Student: The target is a resolvase/invertase-type recombinase catalytic domain-containing protein from Bacillota, with this sequence: METSKVFIYCRVLSEEARSLLEYQEDVLREYADILDIEVFAVAREIGSGKHFGSRGMEKLIYYVVNEKVNLIFVYDKTRICIYDELFAEFKMLCDKHDVLIVTMDELKLLYDKNLFLGHDE

The starting binder is a nanobody: DVQLVESGGGLVQAGGSLRLSCAASGFTYSASQWYWGRQAPGKGREWVSGITGRRGRTAYAKSVKGRFTISRDNAKNTLYLQMNNLKPEDTALYYCARLDLFRPPRMYWGQGTQVTVSS

Folding the sequences together gives this model.
């Protein structure tokens, strides 16, 4: 029986937006905690999102290919890549290795279906 | 082919106890979250209790807190609900549900087991 392990990937365009890296990680970690998912690895980087050659993305791809994680949490799909075609290639790689990419909006939907919501605790 | 099957329901007098089970079969991955819900005749569905798969964090509806205990056995892929000090208002169809986060994220439900509390 396999358990959920997540790679949290965060990216912003420039150094001026570094505080948004912390925000992305903090919110995604909060969802992982609520959903009881192990945060196995994190990458935070500053970059354009136009290619997969960055250090953080190479780490992410390594974890996907070697099946060290089965979930990727991102704020939105453009954190992975701003180009739909390249994102689709990344998604195909993840699908090959049984890794699910989950965005903040999708986490909110899962959170709303979580039976701990709206209850006494 | 995935399946959730509840058992352990029945007729019990007020103040009594029952233990419900929910056996899961056909699942490849462990549940992210499990819960028990119930539906009394003529009423909507009510969330009763939940437990997370990995750490076993629990939560309870106010109406059952202190009387019901949720647990799970990950090795047997089975969810439990120990119900003590049962009251007539606990009478309902009890069903289990689980959330899986894999391929795609999905909620699964059982058919339910009837609990009837007399007097």

How does it sit on the target?

Tutor: It has no reliable placement, so no contacts can be assigned to it. All structures and outcomes here are computed by a structural model, plausible but not measured. Residues are numbered sequentially along each chain, not by an antibody scheme. Each mutant is compared with the baseline, the best design up to that point.

Student: What does Thr52→Asn do in the binder's CDR2?

Tutor: It is predicted to weaken binding. A small, branched alcohol becomes an amide, but neither version settles on the target, so contacts cannot explain the difference.

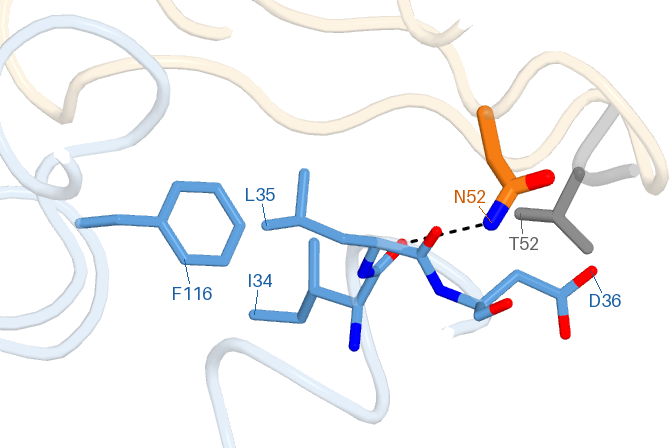
Thr52→Asn, with the old side chain in gray, the new in orange, and target Ile34, Leu35, Asp36 and Phe116 in blue. The close-ups each come from a single predicted structure, whose polar contacts are dashed; only those that persist from model to model count as bonds in the text.

Student: And Ala59→Asp, also in CDR2?

Tutor: Predicted binding weakens again. The edit adds a negative charge, but the placement remains uncertain, and so does the cause. The starting design stays the baseline.

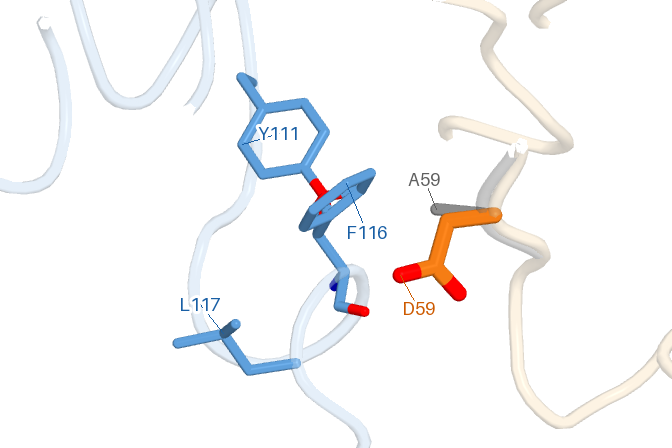
Ala59→Asp with target Tyr111, Phe116 and Leu117, the old binder overlaid on the new pose.

Student: What about Pro105→Ile in CDR3?

Tutor: This is predicted to strengthen binding, and it becomes the baseline. The nanobody now has a defined position, with its Ile105 against target Leu100, Val102 and Leu110. A branched hydrocarbon plausibly suits this greasy patch between strand and helix, and removing proline may also free the loop to reach it.

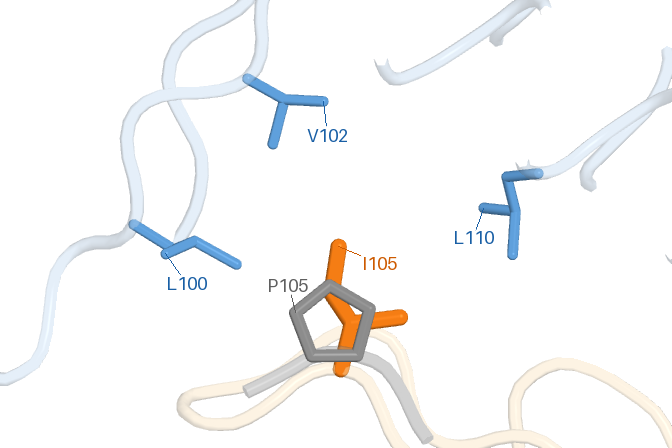
Pro105→Ile with target Leu100, Val102 and Leu110.

Student: How does Ser30→Phe + Pro104→Thr fare, changing CDR1 and CDR3 together?

Tutor: The pair is predicted to strengthen binding, and both edits are carried forward. Binder Phe30 keeps serine's backbone hydrogen bond to target Glu2 and also lies along Met1, Glu2 and Thr3. Binder Thr104 grazes target Leu100, where proline had no steady contact. Other contacts rearrange too, and this mutant alone cannot tell us which edit matters.

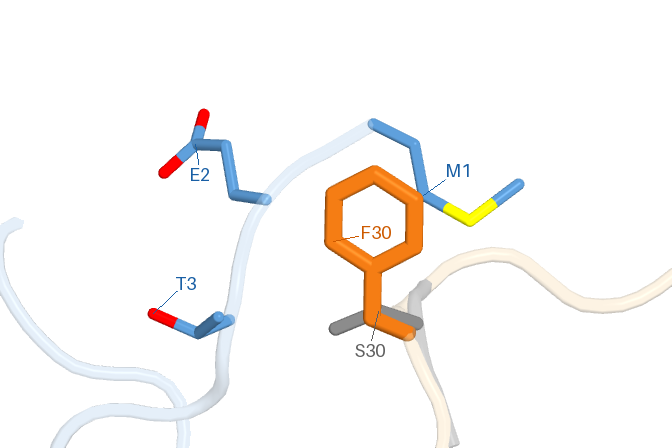
Ser30→Phe with target Met1, Glu2 and Thr3.

Student: What happens with Thr52→His?

Tutor: Binding is predicted to weaken sharply. In the baseline, binder Thr52 hydrogen-bonds to target Asp36 and nestles against it and Leu117. With histidine, the whole nanobody loses its reliable placement. Since asparagine also fared worse, this spot probably favors threonine's compact shape and hydroxyl.

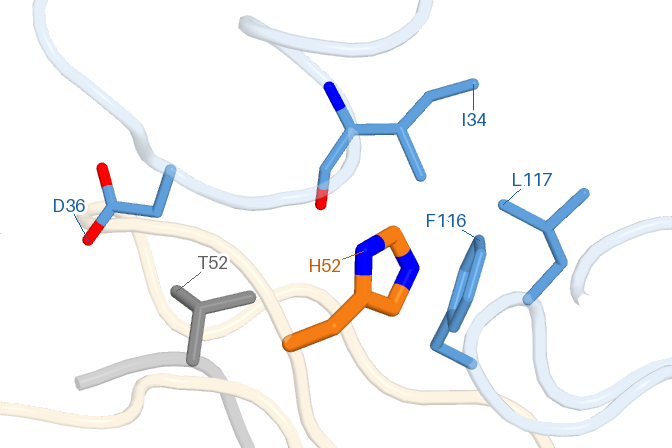
Thr52→His with target Ile34, Asp36, Phe116 and Leu117.

Student: And Gln33→Met in CDR1?

Tutor: Predicted binding is essentially unchanged, so the baseline stands. Binder Gln33 hydrogen-bonds to the target backbone at Ile34 and Leu117 and rests against Leu35, Phe116 and Leu117. Methionine keeps that packing without the bonds, while binder Ser32 gains a hydrogen bond to the backbone of target Leu35. The amide appears replaceable.

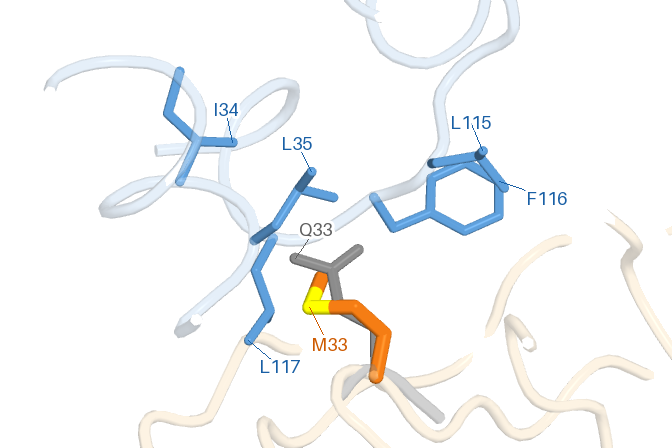
Gln33→Met with target Ile34, Leu35, Phe116 and Leu117.

Student: What does Leu101→Tyr do in CDR3?

Tutor: It is predicted to weaken binding. Binder Leu101 touches target Leu71. Tyrosine instead meets target Leu35, Ile37 and Leu110, with hydrogen bonds to Ser4 and the Leu35 backbone. Meanwhile, binder Tyr29 loses target Glu2, Thr3 and Asn70. Accommodating the larger ring may cost more elsewhere than it gains locally.

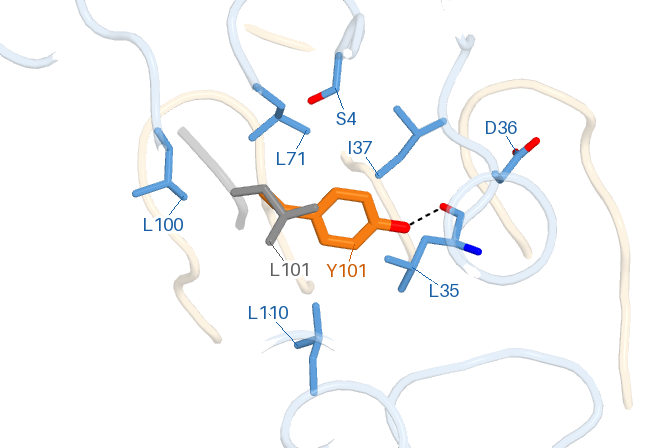
Leu101→Tyr with target Ser4, Leu35, Ile37, Leu71 and Leu110.

Student: How about Phe30→Ser + Met107→Val?

Tutor: Together they leave predicted binding about level, and neither is kept. Binder Ser30 retains the backbone bond to target Glu2 without the ring's packing, and Val107 in CDR3 contacts target Leu115 as methionine did. Binder Tyr35 and Arg57 lose hydrogen bonds to the target backbone, apparently at little net cost.

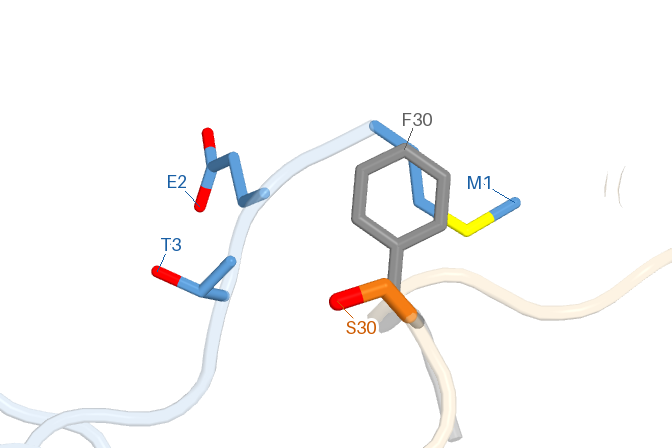
Phe30→Ser with target Met1, Glu2 and Thr3.

Student: And Gly50→Ala in CDR2?

Tutor: No appreciable change in binding is predicted. Glycine only skims target Leu117, and alanine's methyl group makes fuller contact. There seems to be room for it but little reward, so glycine stays.

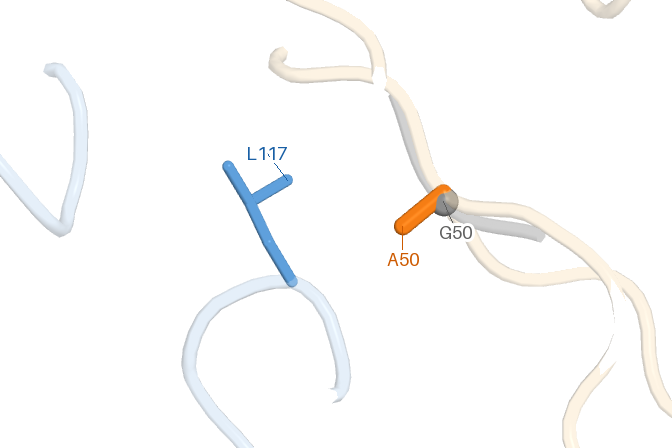
Gly50→Ala with target Leu117.

Student: What comes of Tyr29→Ser in CDR1?

Tutor: The edit is predicted to weaken binding. Binder Tyr29 spreads across target Glu2, Thr3 and Asn70, whereas serine merely brushes Met1 and Glu2. Binder Gln33 also loses its packing with target Leu35, and binder Ile105 with target Glu106. The ring probably braces the nanobody across target loops that serine is too short to span.

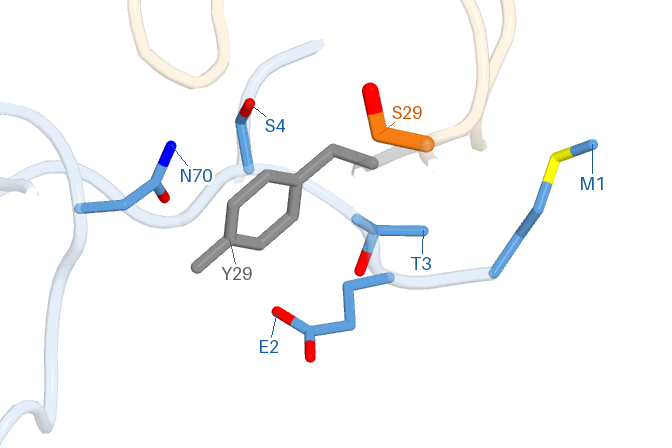
Tyr29→Ser with target Met1, Glu2, Thr3, Ser4 and Asn70.

Student: What about Gln33→Gly?

Tutor: Weaker binding is predicted. Glutamine's hydrogen bonds and packing give way to a faint touch on target Phe116, and binder Ile105 loses target Val102. Methionine was tolerated without those bonds, so the likelier problem is leaving this hydrophobic surface uncovered, perhaps along with a floppier loop.

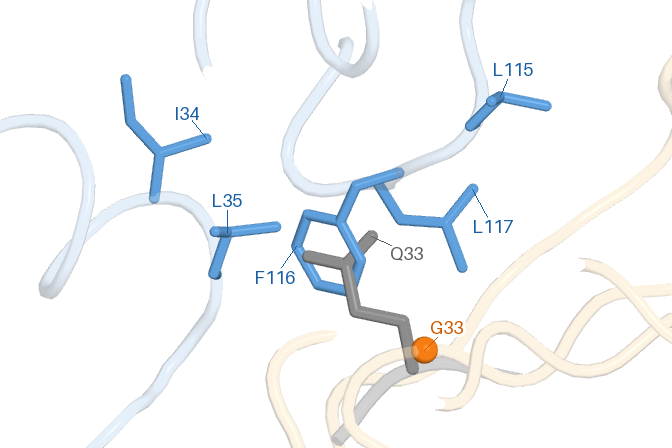
Gln33→Gly with target Ile34, Leu35, Phe116 and Leu117.

Student: How does Phe30→Ser + Thr104→Ser compare?

Tutor: Predicted binding holds about steady, and the baseline is unchanged. Binder Ser30 covers less than phenylalanine, but still touches target Met1 and adds a hydrogen bond to the Glu2 backbone. Binder Tyr29 also gains a bond to that glutamate. Like threonine, binder Ser104 hardly reaches target Leu100, suggesting that threonine's methyl contributes little.

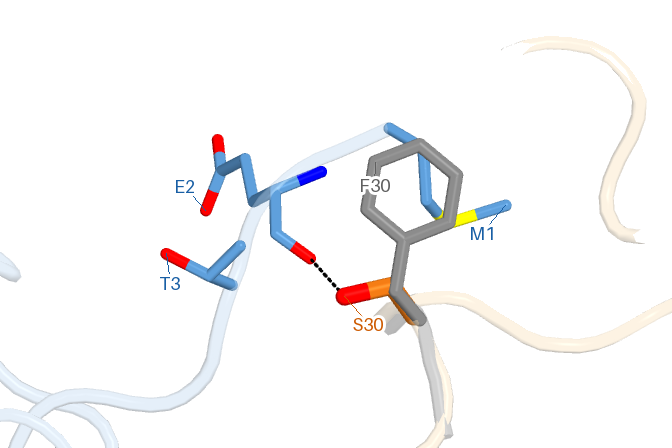
Phe30→Ser beside target Met1, Glu2 and Thr3.

Student: And Tyr35→Asn + Arg54→Ala, in CDR1 and CDR2?

Tutor: This pair is predicted to weaken binding. Binder Tyr35 lies against target Leu115 and Phe116 and hydrogen-bonds to their backbone, while asparagine scarcely reaches Leu115. Binder Arg54 forms a salt bridge with target Asp36 and contacts Glu38; alanine stays against Asp36 but loses the bridge and Glu38. Either edit, or both, could be responsible.

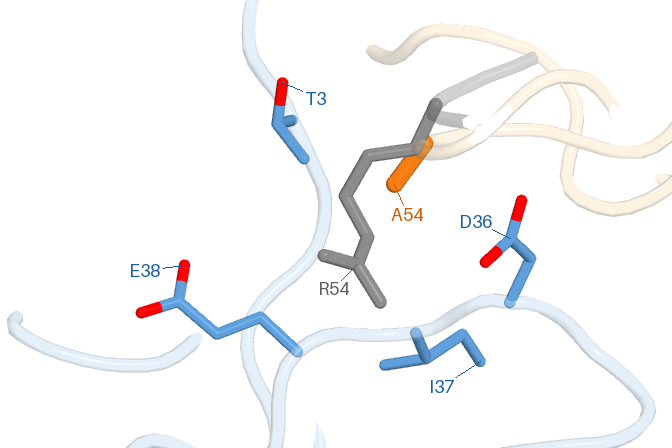
Arg54→Ala with target Thr3, Asp36, Ile37 and Glu38.

Student: What does Arg54→Ile do by itself?

Tutor: It too is predicted to weaken binding. Isoleucine keeps a hydrogen bond from its backbone to target Asp36 and touches Thr3, but cannot form the salt bridge. Among other shifts, binder Tyr29 loses target Thr3 and Asn70. Hydrophobic bulk seems a poor substitute for a positive charge beside this acidic loop.

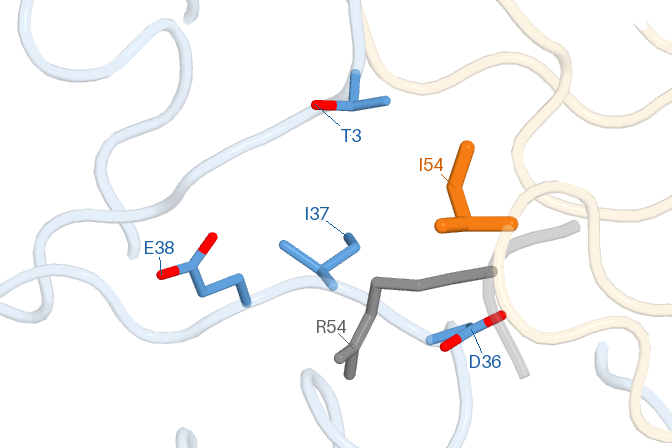
Arg54→Ile with target Thr3, Asp36, Ile37 and Glu38.

Student: What about Arg54→Gly + Phe102→Ile?

Tutor: Here the predicted weakening is large. Binder Gly54 has only glancing contact with target Asp36. In CDR3, Phe102 rested on target Asp98, but Ile102 meets target Glu2 and Thr3 instead, and binder Tyr29 and Phe30 lose some of their contacts in that area. Losing the salt bridge may compound this rearrangement, though the effects cannot be separated.

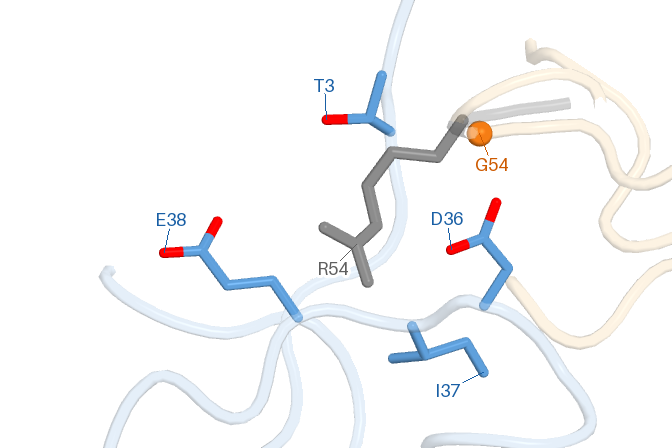
Arg54→Gly with target Thr3, Asp36, Ile37 and Glu38.

Student: And Phe30→Ser alone?

Tutor: It makes little difference to predicted binding, so Phe30 stays. Serine keeps the contact with target Met1 and the backbone bond to Glu2, while binder Asn77 and Leu99 pick up target Met1 and Leu110, respectively. With the ring dispensable, the earlier paired gain probably came mainly from Pro104→Thr, perhaps through loop shape, since that residue makes so little contact.

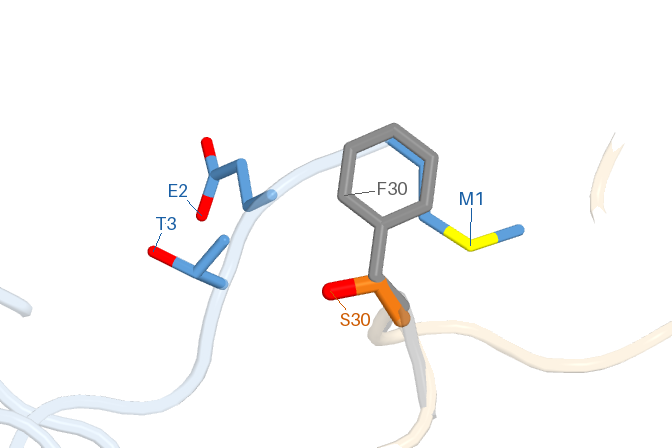
Phe30→Ser near target Met1, Glu2 and Thr3.

Student: What happens with Gln33→Ile?

Tutor: It is predicted to strengthen binding and joins the baseline. Isoleucine gives up glutamine's hydrogen bonds and its contact with target Leu35, but stays against Phe116 and Leu117. Binder Ser32 gains a bond to the target's Leu35 backbone, and binder Asn77 reaches target Met1. The contacts do not clearly explain its advantage over methionine; a stiffer, branched side chain may fit while giving up less freedom.

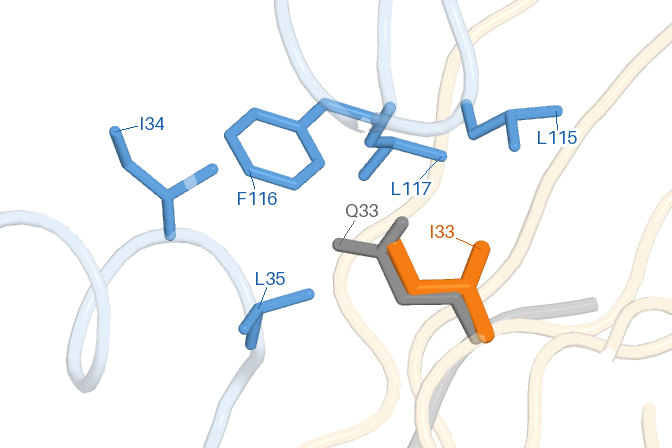
Gln33→Ile with target Ile34, Leu35, Phe116 and Leu117.

Student: How does Gly53→Asn + Ile105→Arg fare?

Tutor: Binding is predicted to weaken greatly. Binder position 53, in CDR2, only brushes target Asp36 either way. Binder Arg105 forms a salt bridge with target Glu106 and retains Leu110, but loses Val102. The nanobody shifts, and its Tyr29 comes away from target Glu2, Thr3 and Ser4. A long, charged side chain may suit the hydrophobic patch poorly, though replacing glycine could also strain CDR2.

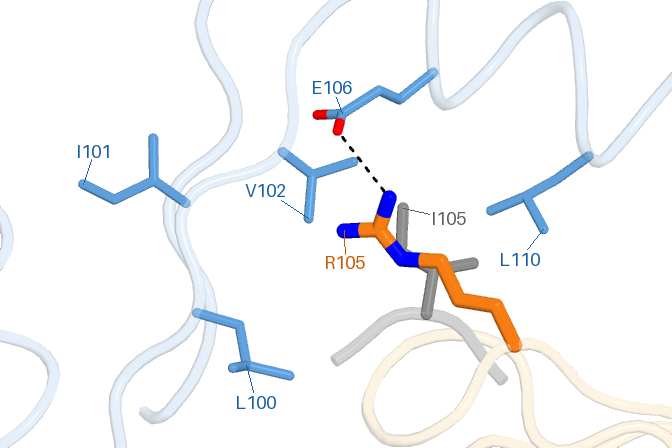
Ile105→Arg with target Leu100, Val102, Glu106 and Leu110.

Student: And Ser32→Val in CDR1?

Tutor: This is predicted to strengthen binding greatly, and it is kept. Serine's hydrogen bond to the backbone of target Leu35 is exchanged for packing against Leu35 and Ile37. Binder Arg54 and Arg55 each lose a hydrogen bond, and binder Ile105 loses target Val102. Burying valine against nonpolar neighbors apparently outweighs those losses.

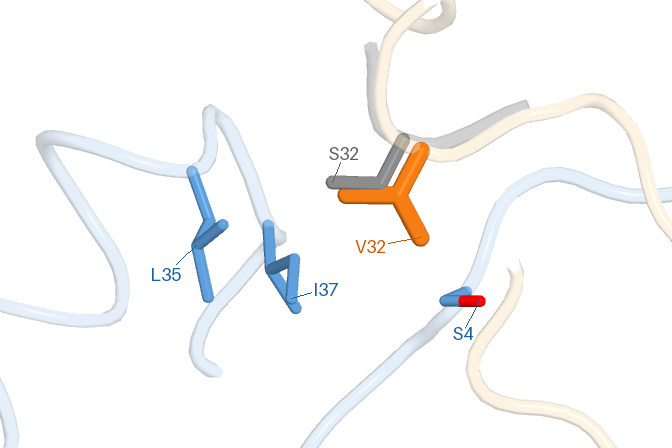
Ser32→Val with target Ser4, Leu35 and Ile37.

Student: Which design ranks best overall?

Tutor: The one carrying Ser30→Phe + Ser32→Val + Gln33→Ile + Pro104→Thr + Pro105→Ile. It has a confidently modelled interface and is predicted to bind far more strongly than the start. Its sequence is: DVQLVESGGGLVQAGGSLRLSCAASGFTYFAVIWYWGRQAPGKGREWVSGITGRRGRTAYAKSVKGRFTISRDNAKNTLYLQMNNLKPEDTALYYCARLDLFRTIRMYWGQGTQVTVSS

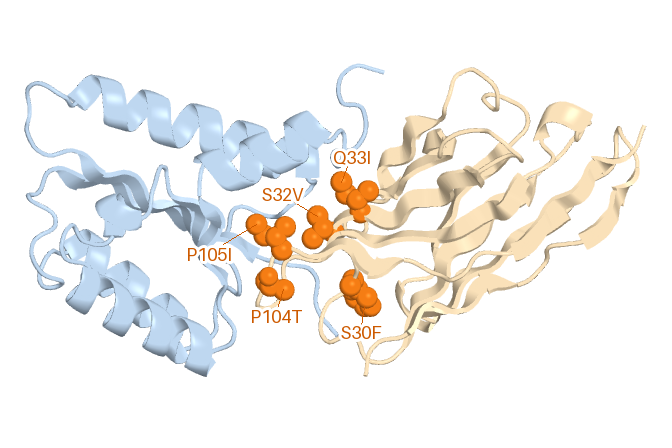
The whole final complex, with the target in pale blue, the binder in pale orange, and side chains that differ from the start as orange spheres.

Student: So what does this target want from a binder?

Tutor: The predictions favor branched hydrophobic side chains on its nonpolar patches: binder Val32 against target Leu35 and Ile37, binder Ile33 against target Leu35, Phe116 and Leu117, and binder Ile105 against the target helix bearing Glu106 and Leu110.

Around target Asp36, they favor a small hydrogen-bonding side chain and positive charge, supplied by binder Thr52 and Arg54. Binder Arg55 adds salt bridges to target Asp33 and Asp36, and binder Arg103 pairs with target Asp98, though neither arginine was varied.

They also favor binder Tyr29 across the target's N-terminus and binder Leu101 on target Leu71. Binder Tyr35 and Phe102 look worth keeping, with less certainty because each changed only in a pair. Binder position 30 accepts serine or phenylalanine, and 104 appears to prefer threonine or serine to proline.

On the binder, the predictions argue against enlarging Thr52 or Leu101, stripping the bulk from 29 or 33, removing the charge at 54 and, more tentatively, adding one at 105. A new hydrogen bond or salt bridge is no assurance of stronger predicted binding when the rest of the interface must move to make room.